Changes to a minibinder against a DUF2147 domain-containing protein

The target is a DUF2147 domain-containing protein from Novosphingobium.

Target sequence: MSLMGAAAATYAPASYAAGQSASEQAIGRWATPTKHGIVEIAPCGASICGRLVESDSIRANPAFADGKNKNPALRSRPLKGLTILQGFTRSTDGWEGGSIYNPEDGGTYKATITIADADTLKLKGCIVWPLCKTQTWKRLR

Starting binder: DIFGLEGLSKEEQLITIEFQKIIRRLMTWKLEDELIELEASGKDDDITNKAKFITEQDIEYLYNQLDQLNEMEEKLKQ

Folding the sequences together gives this model.
Amino acid sequence: MSLMGAAAATYAPASYAAGQSASEQAIGRWATPTKHGIVEIAPCGASICGRLVESDSIRANPAFADGKNKNPALRSRPLKGLTILQGFTRSTDGWEGGSIYNPEDGGTYKATITIADADTLKLKGCIVWPLCKTQTWKRLR
Amino acid sequence: DIFGLEGLSKEEQLITIEFQKIIRRLMTWKLEDELIELEASGKDDDITNKAKFITEQDIEYLYNQLDQLNEMEEKLKQ
Repeated sequence: MSLMGAAAATYAPASYAAGQSASEQAIGRWATPTKHGIVEIAPCGASICGRLVESDSIRANPAFADGKNKNPALRSRPLKGLTILQGFTRSTDGWEGGSIYNPEDGGTYKATITIADADTLKLKGCIVWPLCKTQTWKRLR
Repeated sequence: DIFGLEGLSKEEQLITIEFQKIIRRLMTWKLEDELIELEASGKDDDITNKAKFITEQDIEYLYNQLDQLNEMEEKLKQ
């Protein structure tokens, strides 16, 4: 175990890739509370994008298609790797003004991401205000 | 006509379909929360396992109704 002395610790925190701000802490892999999903959030221009990496459907069939999409032309595309979070603007507590796509119902919801702590992300999805639902996503390490 | 579409104009049917989808989404959210709570309990008794099974069936039924509503909407927009 390479325990660095106090001098190494003073510069190692600055070199950590973990974000200092709440918005930067959104980057990473997150477990969703339903369908055993895993979403990877990464930089995406001036915004962030979230890709669906795993779910129960993907585990059963890595080629499982986006069959409930409202656009028939998109129904054959696989769920694995699909961008489901996009269009966000940075906020004090995370990201706002974006959207989340739910392949289980083919619906797209306005979304807000709030970082509650280093390992906890709150995803608020709205059909139309005030018809909203908040999910708690946990960071995967 | 479980969705209440009979006798409505095309525009009224599209609005009604959207409202019916909202209802099912809200119901699904409630049931998913119940399933999360049941799974978090850690219990593996007959009562809990039956409740999980019933809740999963109800969620599947609601998603099937959402599928029907989406299909009806698609046909109306053609």

All structures and binding effects described here are predictions, and none has been measured.

The first step is I22->L, in the binder's first helix, where the isoleucine rests against target I127. Predicted affinity falls, and the binder no longer has a reliable placement. Leucine is about as hydrophobic, so the shape of the side chain probably matters here.

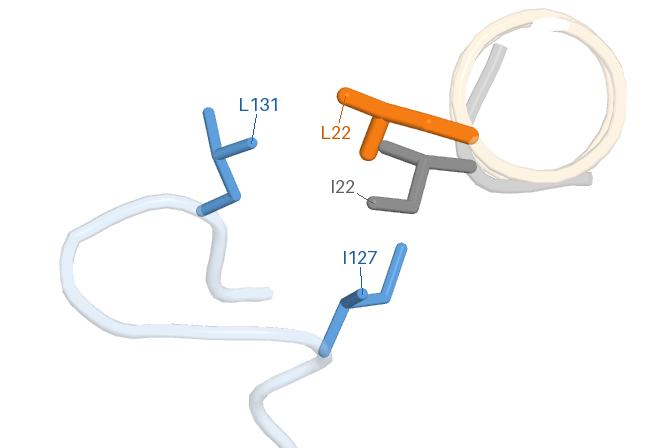
I22->L near target I127 and L131, with the old side chain gray, the new one orange and target residues blue. In every panel, a dashed line is a polar contact in that particular model; the text follows the consensus of the predictions, so the two can differ.

One turn along, L26->R replaces a leucine that only grazes target L131. Computed binding goes down, with no convincing docked arrangement. A charged group is likely a poor neighbor for this nonpolar part of the target. The starting design remains the current lead.

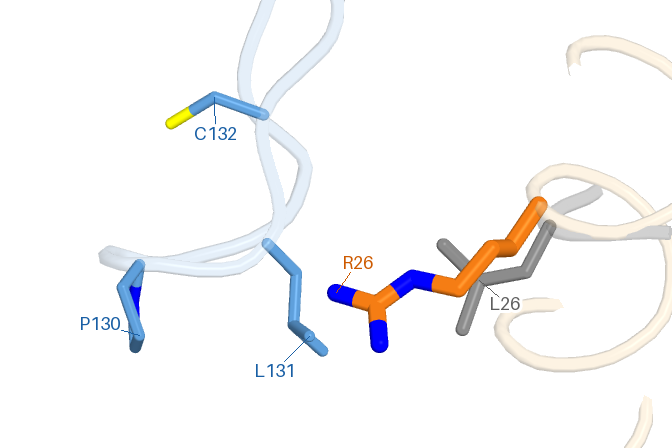
L26->R laid onto the earlier design's pose, with target P130, L131 and C132.

In the second helix, E74->W changes a glutamate that forms a salt bridge with target R75. Predicted affinity rises, and this becomes the current lead. The tryptophan lies against target K70, N71 and P72, where its broad ring plausibly buries more surface than glutamate could. Nearby, binder E71 takes over the bridge to R75, binder N70 meets target K70, and binder D67 lets go of target K68.

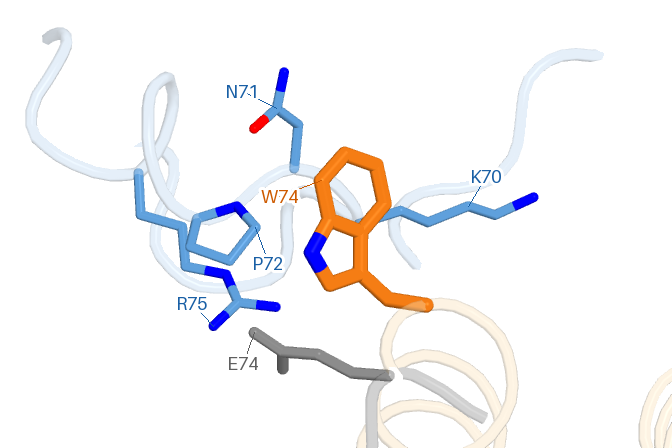
E74->W with target K70, N71, P72 and R75.

Y63->N removes a second-helix ring that lies across target E104 and D105. The change is predicted to weaken binding. Asparagine hardly reaches either residue, and although binder N64 and D67 pick up contacts with target K68, these apparently do not replace the ring's packing.

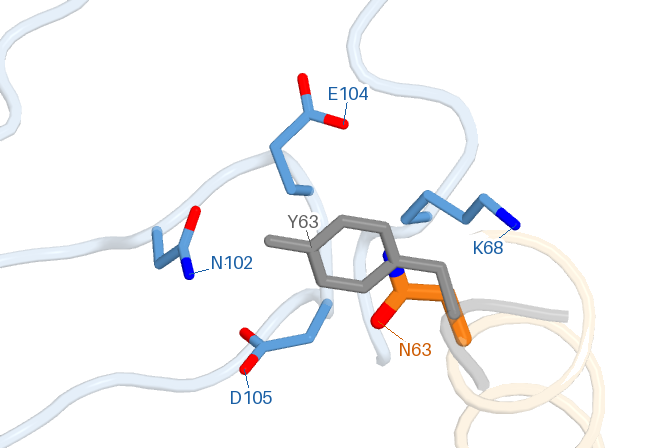
Y63->N with target K68, N102, E104 and D105.

E60->Y puts a ring on the same helix, where the glutamate just brushes target K68. Predicted affinity decreases. The tyrosine finds no lasting partner, though binder D67 regains its salt bridge to K68. Losing a negative charge near the target's lysines may be the cost.

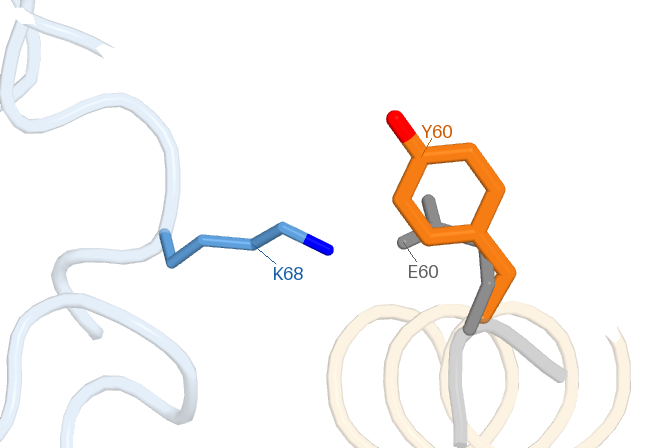
E60->Y beside target K68.

Back on the first helix, E32->A trims a glutamate that leans on target T34. Computed binding drops sharply, and the binder's position becomes uncertain. Alanine is probably too short to reach T34, although that contact alone hardly explains so large an effect.

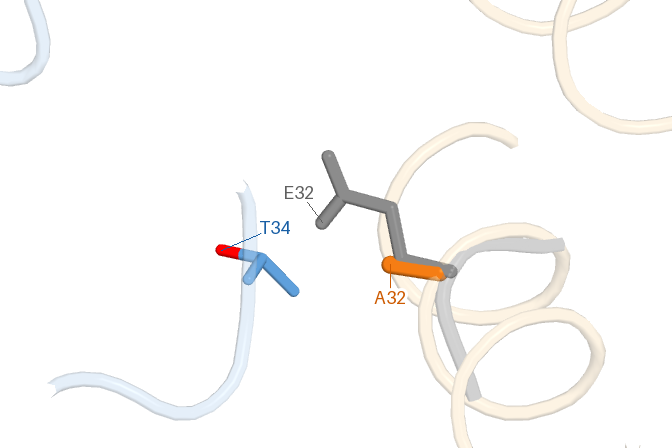
E32->A beside target T34.

The next step, E71->P, replaces the second-helix glutamate now paired with target R75. It is predicted to be severely damaging, and no well-defined complex emerges. Proline lacks the backbone NH needed for helical hydrogen bonding, so it likely distorts the stretch that carries binder W74.

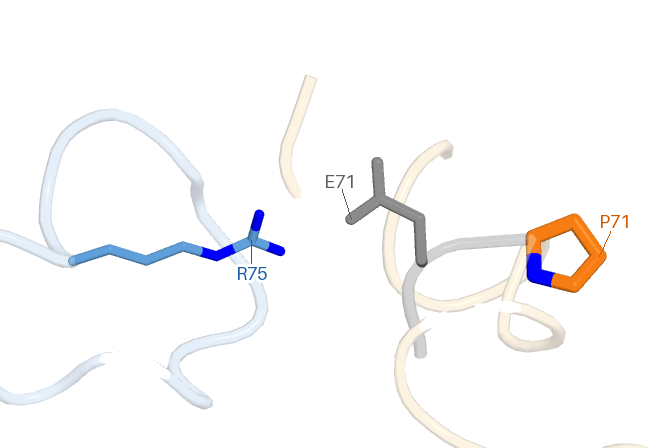
E71->P laid onto the earlier design's pose, with target R75.

E73->L alters a glutamate in glancing contact with target K70. Predicted affinity falls. The leucine makes no consistent contact, while binder D67 settles against target K68. As at binder position 60, the change may give up a loose attraction to a lysine without burying anything in return.

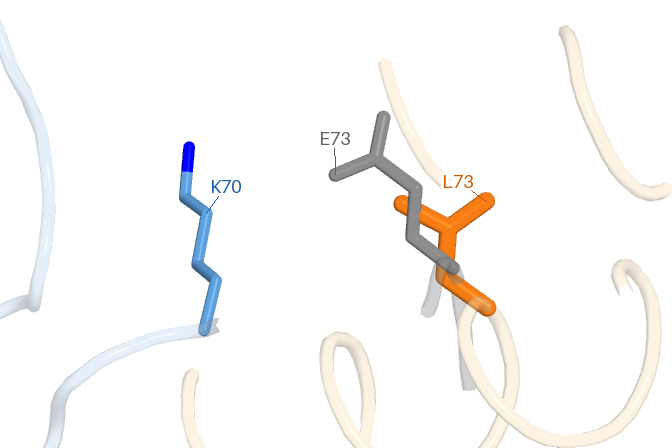
E73->L beside target K70.

Binder L66 sits against target D105, and L66->E makes it acidic. Computed binding goes down steeply, leaving no dependable binding mode. The likely cause is repulsion between neighboring carboxylates, along with the cost of partly burying them.

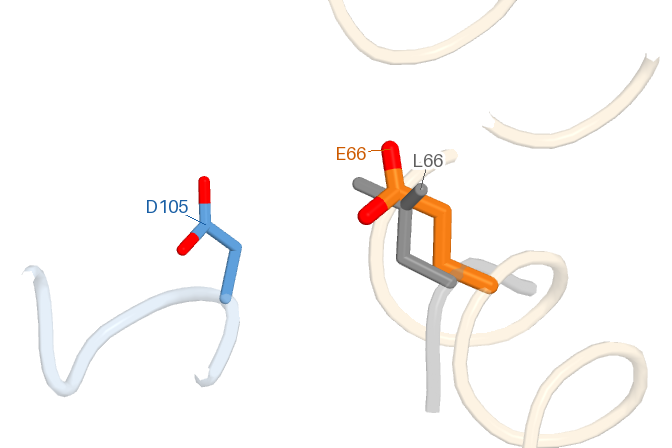
L66->E beside target D105.

L66->A instead shortens that same leucine against target D105 to a methyl group. Predicted affinity decreases, though less than with glutamate. Alanine loses steady contact with the target, which suggests that this position needs some bulk as well as freedom from negative charge.

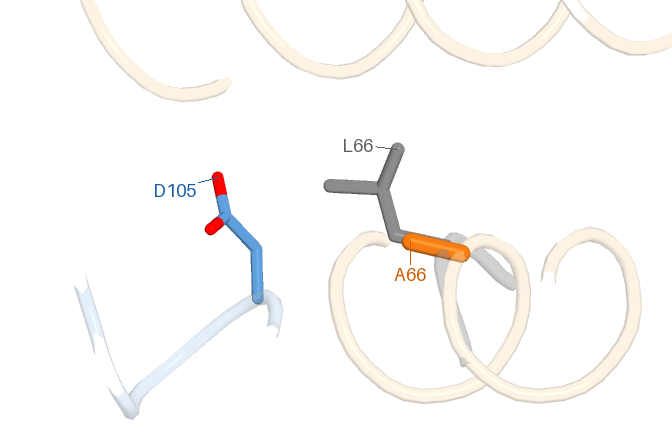
L66->A beside target D105.

W29->D exchanges a first-helix tryptophan nestled among target I127, L131, C132 and K133. This is predicted to weaken binding greatly, and the binder cannot be placed with confidence. Aspartate could in principle pair with the lysine, but a small charged group presumably cannot stand in for a ring covering a mostly hydrophobic patch.

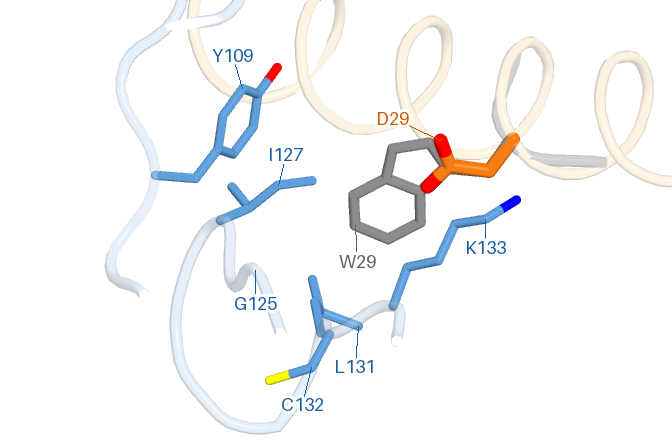
W29->D laid onto the earlier design's pose, with target residues including I127, L131, C132 and K133.

Further along that helix, I36->M changes the isoleucine resting on target P33 and T34. Computed binding goes down. Methionine touches the same residues, and binder D67 recovers its bridge to target K68, so the contacts do not explain the loss. The current lead still carries only E74->W.

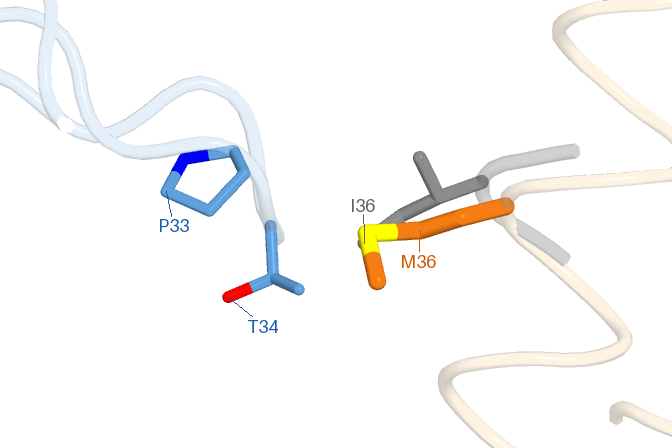
I36->M with target P33 and T34.

E71->I returns to the glutamate bridged to target R75. Predicted affinity increases greatly, and the change joins the current lead. The isoleucine only skims R75, but binder D67 now pairs with that arginine and lies against target K68. The bridge from position 71 thus seems dispensable, which fits a backbone explanation for the proline result. The gain may come from the rearranged contacts nearby.

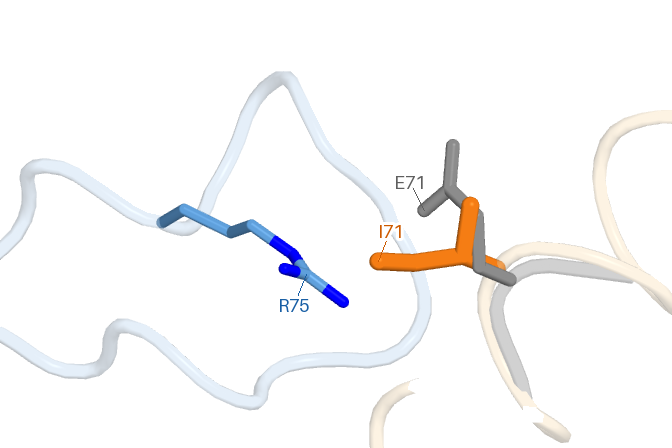
E71->I beside target R75.

D67->A removes the aspartate that has just paired with target R75 and rests on target K68. Computed binding goes up markedly, making this the current lead. Alanine keeps the K68 contact, and its backbone hydrogen-bonds to the backbone of target D105. Binder E60 gains a salt bridge to target K35. Target K70 now lies against binder W74, loses its contact with binder N70 and is no longer close to the like charges of binder K21 and R25. A small, neutral, helix-favoring residue probably lets the helix seat more snugly beside the acidic target loop.

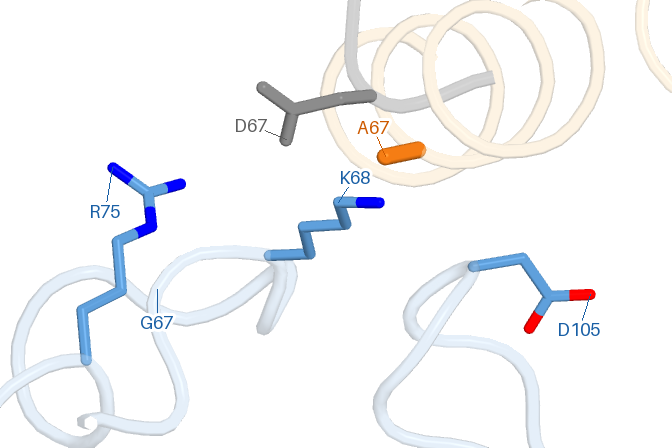
D67->A with target G67, K68, R75 and D105.

R25->H swaps a first-helix arginine that hydrogen-bonds to target Y109 and lies against both that tyrosine and target I127. The change is predicted to be tolerated, with no clear gain, and is not kept. Histidine makes the same contacts, suggesting that packing and hydrogen bonding matter more here than a full positive charge. Elsewhere, binder I22 reaches target L131, and binder A67 trades its backbone bond with target D105 for simple packing.

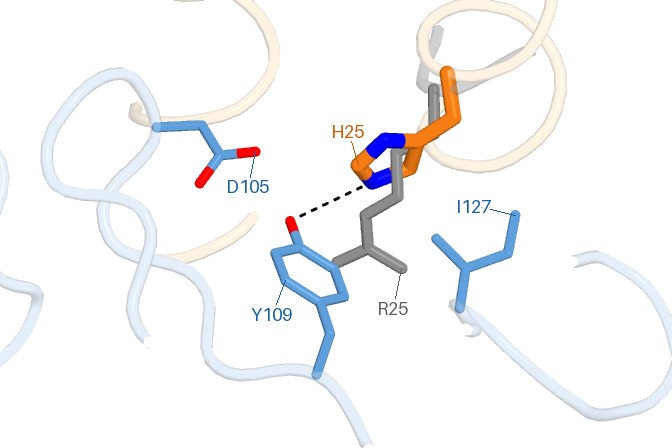
R25->H with target D105, Y109 and I127.

L66->I substitutes an isomer for the leucine touching target D105. Predicted affinity is essentially unchanged, so the current lead keeps leucine. Isoleucine preserves the contact. Taken with the glutamate and alanine results, this points to a need for a medium-sized nonpolar side chain, with some latitude in branching.

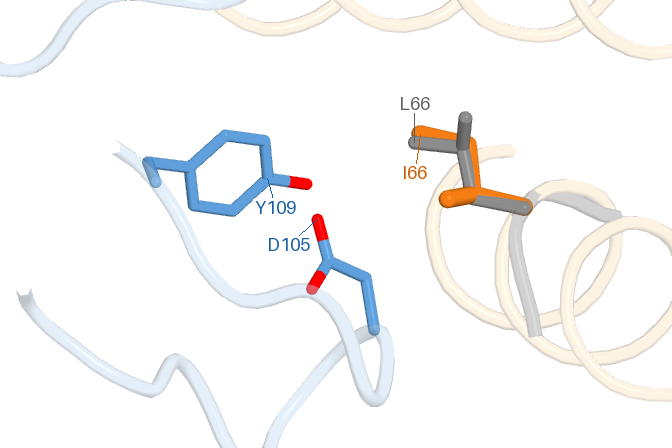
L66->I with target D105 and Y109.

A67->L enlarges the alanine that touches target K68 and bonds through its backbone to target D105. Predicted affinity falls a long way. Leucine still meets K68, but the backbone bond disappears, as do the bridge from binder E60 to target K35 and a hydrogen bond from binder N64 to K68. Both leucine and aspartate fare much worse than alanine, so limited room is the likeliest explanation.

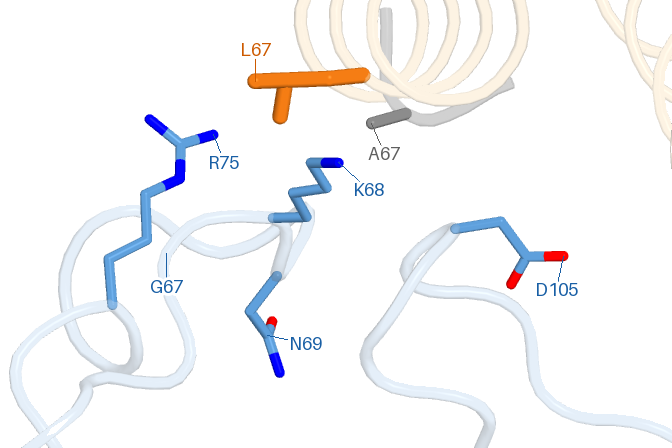
A67->L with target G67, K68, N69, R75 and D105.

The best design overall is E74->W + E71->I + D67->A. Its predicted affinity is far above that of the start, and its interface is modelled with confidence.

Final binder: DIFGLEGLSKEEQLITIEFQKIIRRLMTWKLEDELIELEASGKDDDITNKAKFITEQDIEYLYNQLAQLNIMEWKLKQ

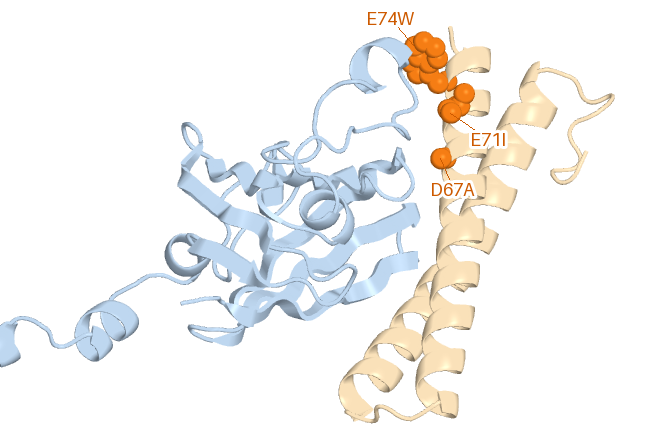
The whole final complex, with the target pale blue, the binder pale orange and the side chains that differ from the start as orange spheres.

On the binder's first helix, the predictions favor a large aromatic, W29, over the target patch of I127, L131, C132 and K133. Binder D33 pairs with that lysine, though it is never varied. Binder position 25 suits a residue that can both pack against and hydrogen-bond to target Y109, either arginine or histidine. Binder E32 and I36 cover target T34 and P33, and they, like binder I22 and L26, do better than the replacements tried.

On the second helix, the predictions favor close packing against the target's charged surface. Binder Y63 covers target E104 and D105, with leucine or isoleucine at binder position 66 and a small residue at 67 that allows the backbones to meet. Binder I71 ends up against target K70, and binder W74 spans target K70 to P72, both doing better than glutamates bridged to target R75. An acid remains useful at binder position 60, where it pairs with target K35 and K68. The changes to avoid in the binder are charge beside the hydrophobic patch at 26 or 29, an acid at 66, bulk at 67, proline at 71, shortened side chains at 32, 63 or 66, and hydrophobic replacements at 60 or 73 that find nothing to rest on.